# Substitutions in a minibinder against a Sphingomonas STAS/SEC14 protein

The starting design is an 85-residue minibinder that rests mainly its third and fourth helices against a STAS/SEC14 domain-containing protein from Sphingomonas. All structures and binding effects here are computed, not measured.

Target: MESTSPYAVDFEIEVERASRLISIRLAGVPSPEDVGWIAEDVRAAILSLGPHAEGHRTLYDARGVHVLPQATADFVLKNFADTARTQWARRLGFVASTMLTRLQIRRIVEVRPGAMLFDDVEAARAWLLSEY

Starting design: SRKVKLEKETLDSMKKSLAIVESKDFVSTVEKKHGDDIKGEIAHARSLYDFFENMLNADPNVIVPASHIQTFIDLLQDLLDLEDM

Predicted complex (target, then binder):
């Protein structure tokens, strides 16, 4: 077990401009610092939409996150609560695969209007895209 | 971030907790009580344990991020706590 740490964070951001959908795939065990860097990259992706940045949709595919450290969960919750008044994504879809991670993300969904938690990426995508 | 030596005693404690959460009695109890599947979390916990065990076997003086140890201890405790929630 020398090649890849199960704690190593991997993420990928994809912009589907026609649908104004920003998709983030996250795996590993992210620290608060990791989430901070991801948030900066997501902001850059949003700005790349230009005049369509307002009202975009965001998909967080966190199926590769099997545990979210408490410090990270607290940091994320605070960030979403602090920016609740800002006009960001109209809808946010979260996808998680484990019971513990789903419980943590549920708390985020409860404080962020327009957010929903899914078990399935295709269900999340259908919901995110149905707004048009 | 802070790094610490991975102690054999710490690994042994992790092993005991992992054995409990992997047991059929524990899994059956938790899944029945909560109506949800925890096998994914347990498999992940096994993977984390194996990672630490392999590192300590390769180097008895291995140094690891303290946050990695704490995250795993917290995961095991969160799993154990599901029985009482």
């Amino acid at each position: 077990m020398e090649s890849t740490s199960p704690y190593a964070v991997d993420f990928e951001i994809e912009v589907e401009r026609a649908s104004r959908l920003i998709s983030i795939r996250l795996a590993g065990v992210p620290s608060p610092e990791d989430v901070g860097w991801i948030a900066e990259d997501v902001r850059a992706a949003i700005l790349s939409l230009g005049p369509h940045a307002e009202g975009h949709r965001t998909l967080y595919d966190a199926r590769g996150v099997h545990v979210l450290p408490q410090a990270t969960a607290d940091f994320v919750l605070k960030n979403f609560a602090d920016t609740a008044r800002t006009q960001w994504a109209r809808r946010l879809g979260f996808v998680a695969s484990t019971m513990l991670t789903r419980l943590q993300i549920r708390r985020i969904v409860e404080v962020r209007p327009g957010a929903m938690l899914f078990d399935d990426v295709e269900a999340a995508r259908a919901w995110l895209l149905s707004e048009y | 971030s802070r790094k610490v030596k991975l102690e054999k005693e710490t690994l042994d404690s992790m092993k005991k907790s992992l054995a409990i959460v992997e047991s059929k009695d524990f899994v059956s109890t938790v899944e029945k009580k909560h109506g949800d599947d925890i096998k994914g979390e347990i498999a992940h916990a096994r993977s984390l344990y194996d990672f630490f065990e392999n590192m300590l076997n390769a180097d008895p003086n291995v140094i690891v991020p303290a946050s990695h140890i704490q995250t795993f201890i917290d995961l095991l405790q969160d799993l154990l706590d599901l029985e009482d929630m």

At one end of the interface, the binder's Leu48, Phe51, Phe52, His68 and Thr71 gather around Tyr7 in a target loop. In the middle, its His44 and Leu75 meet the target loop carrying His66 and Val67. At the other end, its His34, Asp36, Ile38, Glu41, Asp78, Leu79 and Leu82 surround Met99 and Leu100, which begin a target helix.

## E41S + L82Y

Problem: Binder Glu41 hydrogen-bonds to the backbone of target Met99 and Leu100, and binder Leu82 packs against both. How do serine and tyrosine fare in their places?

Solution: The mutant comes out behind the starting design in the prediction, with no reliable pose. Lost hydrogen bonds or crowding by tyrosine could be responsible, but their effects cannot be separated.

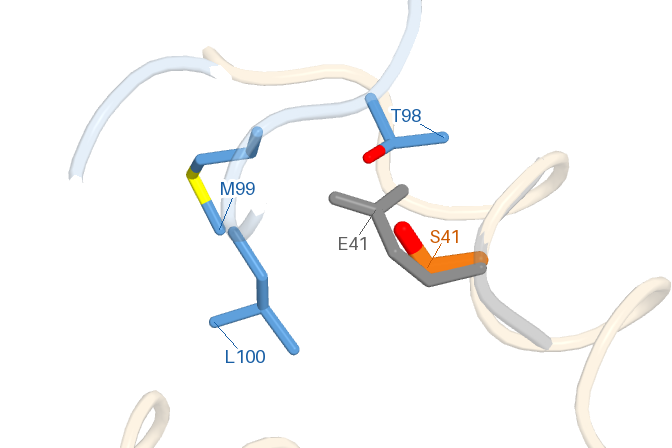
E41S laid onto the earlier pose, with the old side chain gray, the new one orange, and target Thr98, Met99 and Leu100 blue. Throughout, dashed lines are the polar contacts of just the one model drawn; the text counts only contacts that most of the models share.

## L48F

Problem: Leu48, on binder helix 3, touches target Pro6 and Tyr7. What does phenylalanine do here?

Solution: It is computed to be favorable, and this mutant becomes the current lead. Phe48 keeps both contacts and reaches target Val29 and Val67, probably filling hydrophobic space between the loops. Binder His44 gains a hydrogen bond to target His66 and loses contact with Val67.

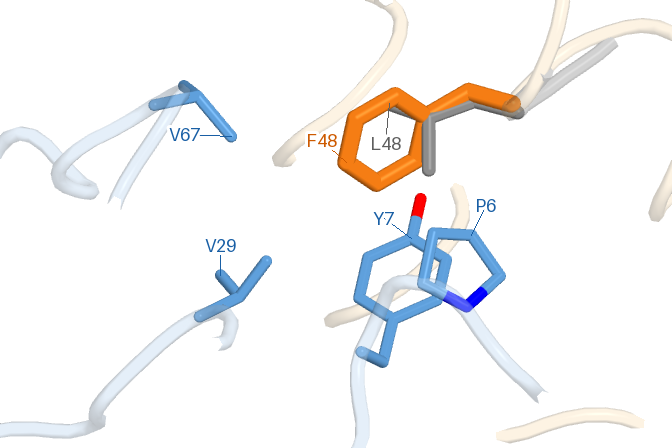
L48F with target Pro6, Tyr7, Val29 and Val67.

## N54L

Problem: Asn54, on binder helix 3, only grazes target Met1. Does leucine make a difference?

Solution: It brings a large predicted loss, and the binder cannot be placed with confidence. So faint an original contact does not explain this.

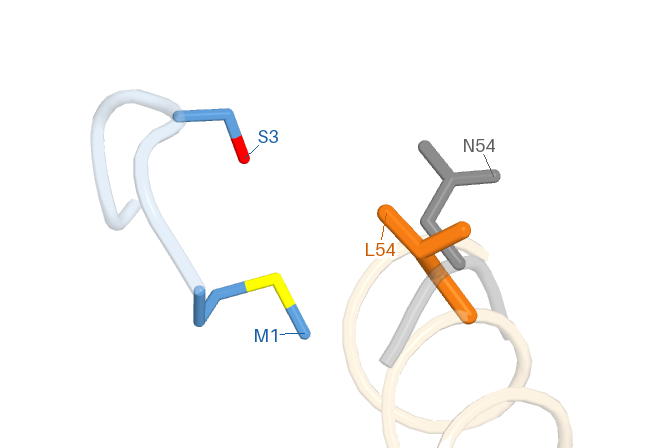
N54L with target Met1 and Ser3.

## L75M

Problem: Leu75, on binder helix 4, rests against target Val67. How does methionine compare?

Solution: The mutant comes out far behind in the prediction, its pose uncertain. Both residues are hydrophobic, so leucine's compact, branched shape may be what matters.

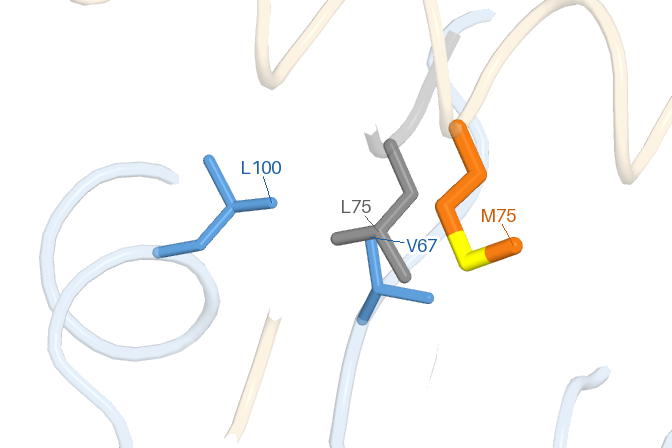
L75M with target Val67 and Leu100.

## L82A

Problem: Leu82, late in binder helix 4, covers target Met99 and Leu100. What follows from alanine?

Solution: A large predicted loss follows, with no dependable binding arrangement. A methyl group is probably too short to reach these two hydrophobic side chains.

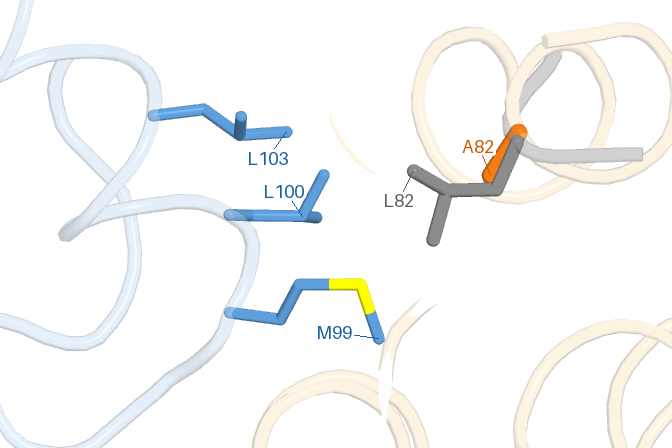
L82A laid onto the earlier pose, with target Met99, Leu100 and Leu103.

## F51D

Problem: Phe51, on binder helix 3, lies along target Ser5, Pro6 and Tyr7. What happens with aspartate?

Solution: The substitution is computed to be strongly unfavorable, and no clear pose emerges. It likely removes a broad packing surface while leaving a charge against the proline and tyrosine rings.

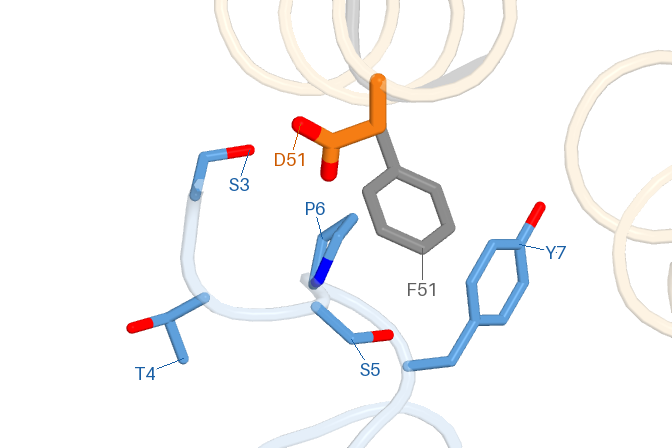
F51D laid onto the earlier pose, with target Ser5, Pro6 and Tyr7.

## L79R

Problem: Leu79, on binder helix 4, meets target Leu100. How does arginine fare?

Solution: It falls far behind in the prediction, without a settled placement. Its charged tip probably makes a poor partner for the target's leucine.

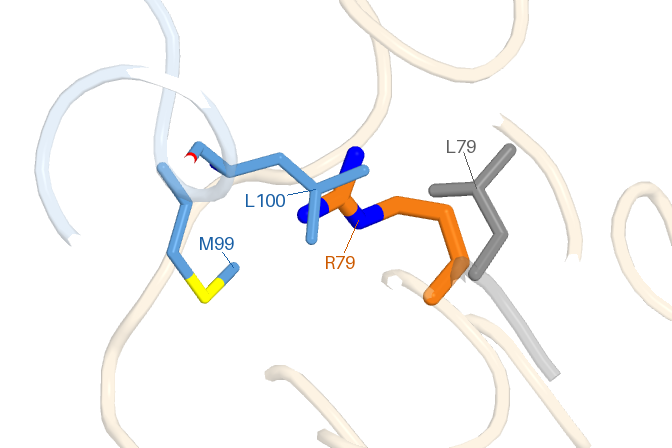
L79R laid onto the earlier pose, with target Met99 and Leu100.

## L79K

Problem: What if lysine instead replaces binder Leu79 against target Leu100?

Solution: The predicted loss is again large and the pose unresolved. Both long, positive residues fare badly, suggesting that this position prefers nonpolar packing.

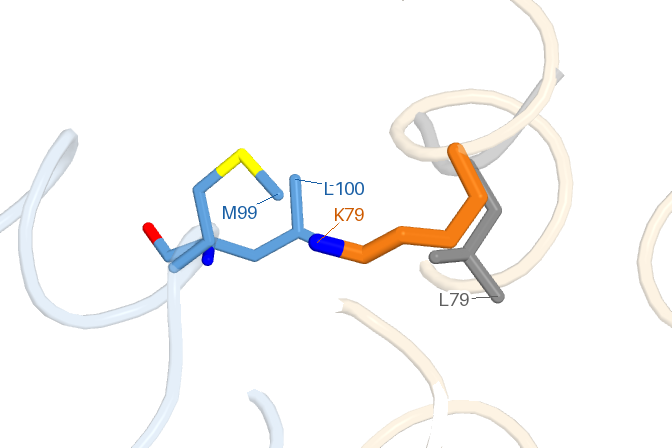
L79K laid onto the earlier pose, with target Met99 and Leu100.

## E41M

Problem: Glu41, on binder helix 3, touches target Thr98 and bonds to the backbone of Met99 and Leu100. What does the similarly long methionine do?

Solution: It is computed to be highly unfavorable, giving no trustworthy complex. Backbone NH groups at the start of a helix need hydrogen-bond acceptors, and methionine probably cannot replace the carboxylate in that role.

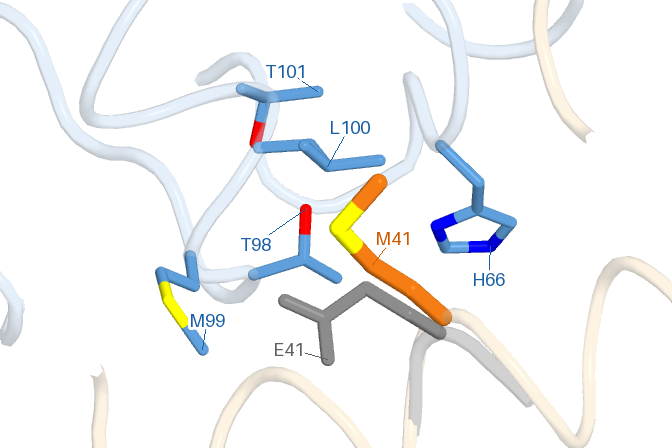
E41M laid onto the earlier pose, with target Thr98, Met99 and Leu100.

## H44Y

Problem: His44, on binder helix 3, packs against target His66 and hydrogen-bonds to it. How does tyrosine compare?

Solution: The prediction puts it far behind and leaves its position in doubt. The longer side chain may be unable to fit while keeping that bond.

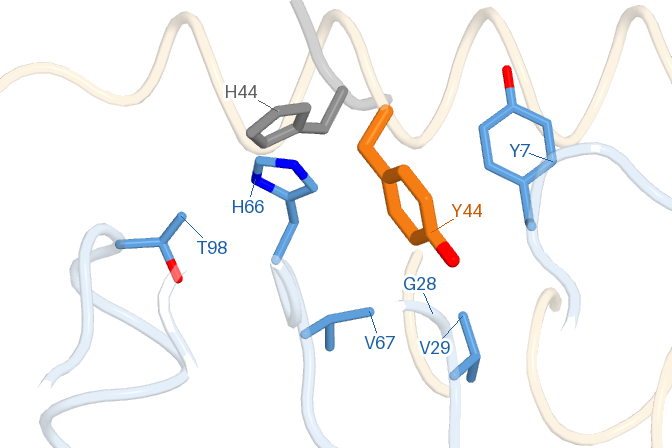
H44Y with target Tyr7, Val29, His66 and Val67.

## F72L

Problem: Phe72, on binder helix 4, only brushes target Tyr7. What is the effect of leucine?

Solution: The result is a predicted loss, with no convincing pose. The marginal contact offers little explanation.

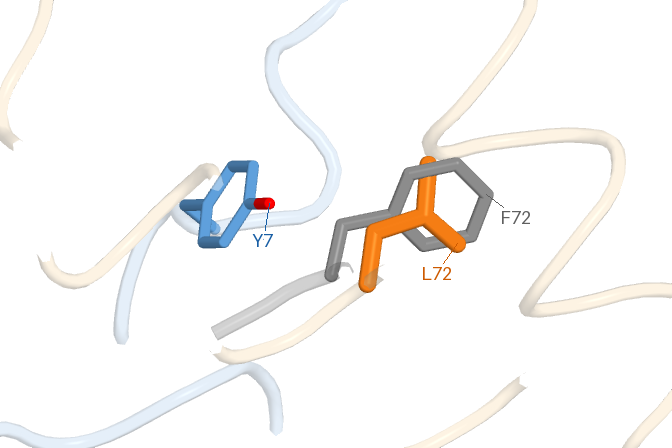
F72L with target Tyr7.

## E41D

Problem: Binder Glu41 bonds to the backbone of target Met99 and Leu100. What happens with aspartate, one carbon shorter?

Solution: The mutant comes out far ahead in the prediction and becomes the current lead, carrying L48F + E41D. Asp41 keeps the same contacts, so the shorter, less flexible acid may simply cap the target helix more neatly. Binder His44 now bonds to the backbone of target His66, which binder Phe48 also reaches, while binder Thr71 loses a contact with target Val67.

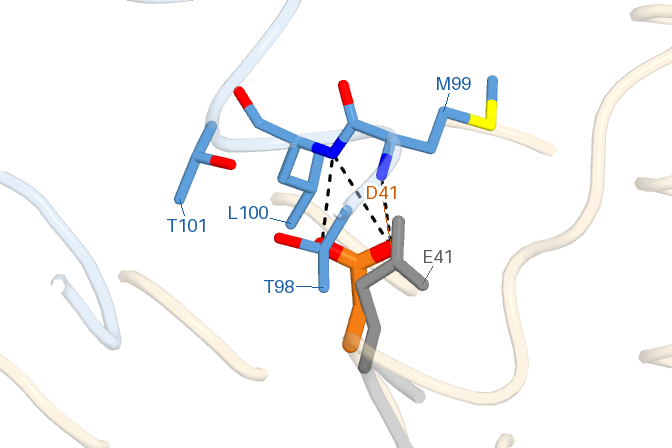
E41D with target Thr98, Met99, Leu100 and Thr101.

## S47L + F72L

Problem: Ser47, on binder helix 3, skims target Pro6, and binder Phe72 hardly reaches target Tyr7. What if both become leucine?

Solution: Together they give a predicted gain, and both join the current lead. Leu47 packs against target Pro6, Leu72 stays peripheral, and binder Thr71 regains target Val67. Covering the nonpolar proline ring is a plausible cause, though this mutant alone cannot assign credit.

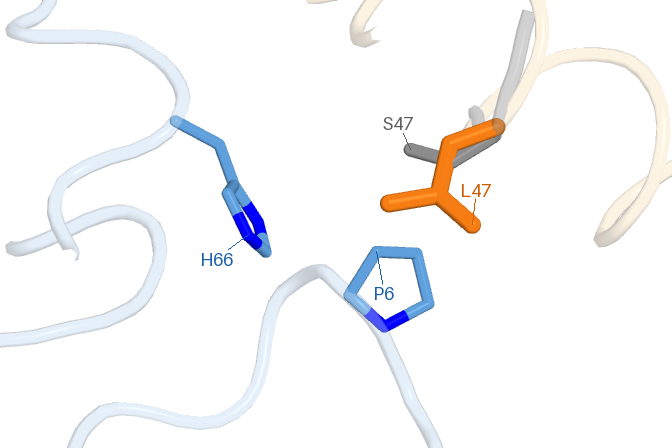
S47L with target Pro6 and His66.

## D37A

Problem: Asp37, in a binder loop, makes only glancing contact with target Met99. Does alanine alter anything?

Solution: The prediction is essentially level, so the current lead keeps Asp37. Ala37 is just as peripheral, suggesting that this charge contributes little.

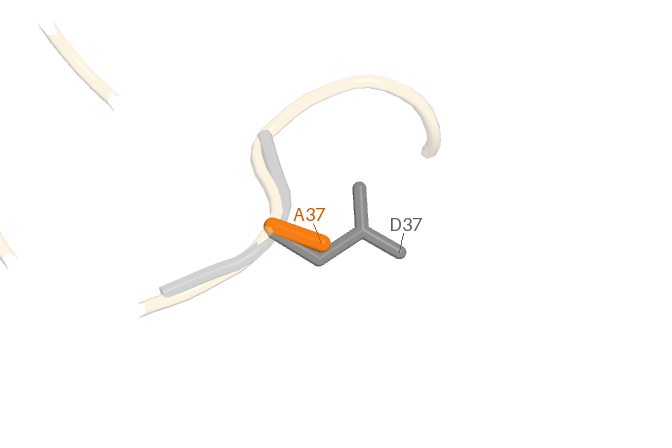
D37A, with no target residue near enough to be drawn.

## D78H

Problem: In the current lead, Asp78 on binder helix 4 scarcely touches target Leu100. How does histidine fare?

Solution: It is computed to be strongly unfavorable, with no secure placement. Added bulk or lost charge might matter, but the contacts do not settle the cause.

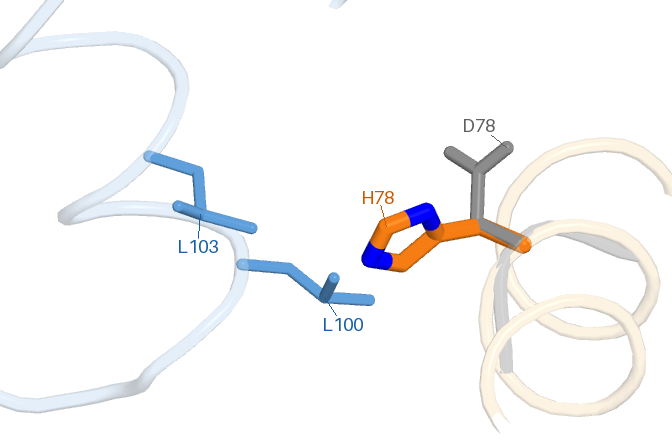
D78H laid onto the earlier pose, with target Leu100 and Leu103.

## D41Y

Problem: Binder Asp41 sits against target Thr98 and bonds to the backbone of Met99 and Leu100. What does tyrosine do here?

Solution: It causes a large predicted loss and leaves the pose undetermined. The ring probably crowds the helix tip, and like serine and methionine it lacks the carboxylate that seems to suit this site.

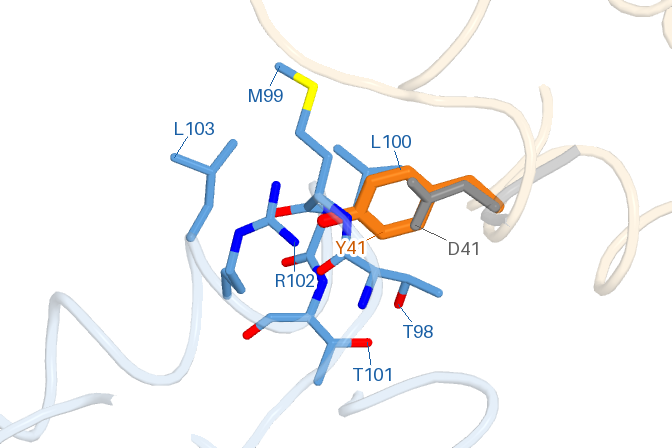
D41Y laid onto the earlier pose, with target Thr98 through Leu103.

## L72F

Problem: Binder Leu72 lies at the edge of contact with target Tyr7. What happens when phenylalanine returns?

Solution: The two come out about even in the prediction, and Leu72 stays. Phe72 remains marginal, while binder Asp78 gains packing against target Leu100. This points to S47L as the source of the earlier paired gain.

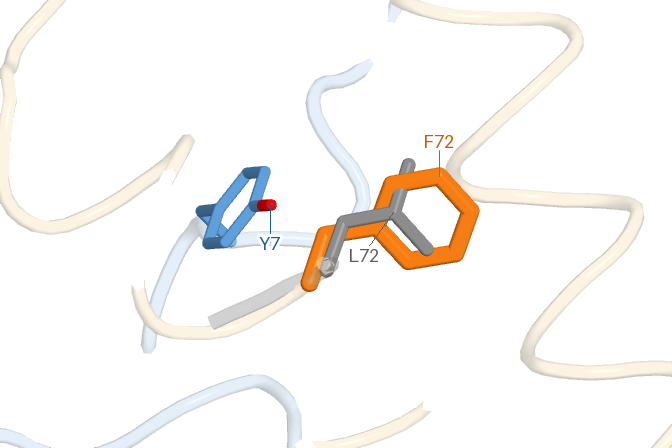
L72F with target Tyr7.

## E41D + S47L + L48F + F72L

The best design overall carries these four substitutions. It comes out far ahead of the start in the prediction, with a confidently modelled interface.

Final design: SRKVKLEKETLDSMKKSLAIVESKDFVSTVEKKHGDDIKGDIAHARLFYDFFENMLNADPNVIVPASHIQTLIDLLQDLLDLEDM

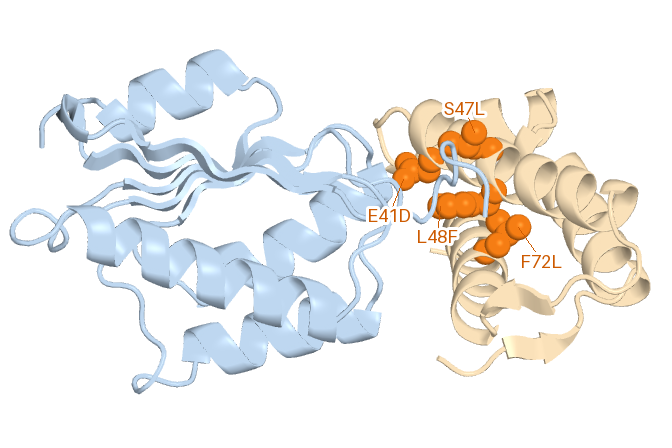
The final complex, with the target pale blue, the binder pale orange, and side chains that differ from the start as orange spheres.

## What this target wants from a binder

At the target helix beginning with Met99 and Leu100, the predictions favor an acid at binder position 41, with aspartate well ahead of glutamate. Binder Leu79 and Leu82 supply hydrophobic packing nearby. Binder Asp36 forms a modelled salt bridge with target Arg102, though no mutant tests it.

Along the target loops carrying Pro6, Tyr7, His66 and Val67, they favor phenylalanine at binder positions 48 and 51, leucine at 47 and 75, and a hydrogen-bonding histidine at 44.

They disfavor aspartate at binder position 51, positive charges at 79, alanine at 82, methionine at 75, tyrosine at 44 and loss of the acid at 41. Light contact is no assurance that a position is free to change: D37A is computed to be neutral, but N54L and D78H both bring large predicted losses.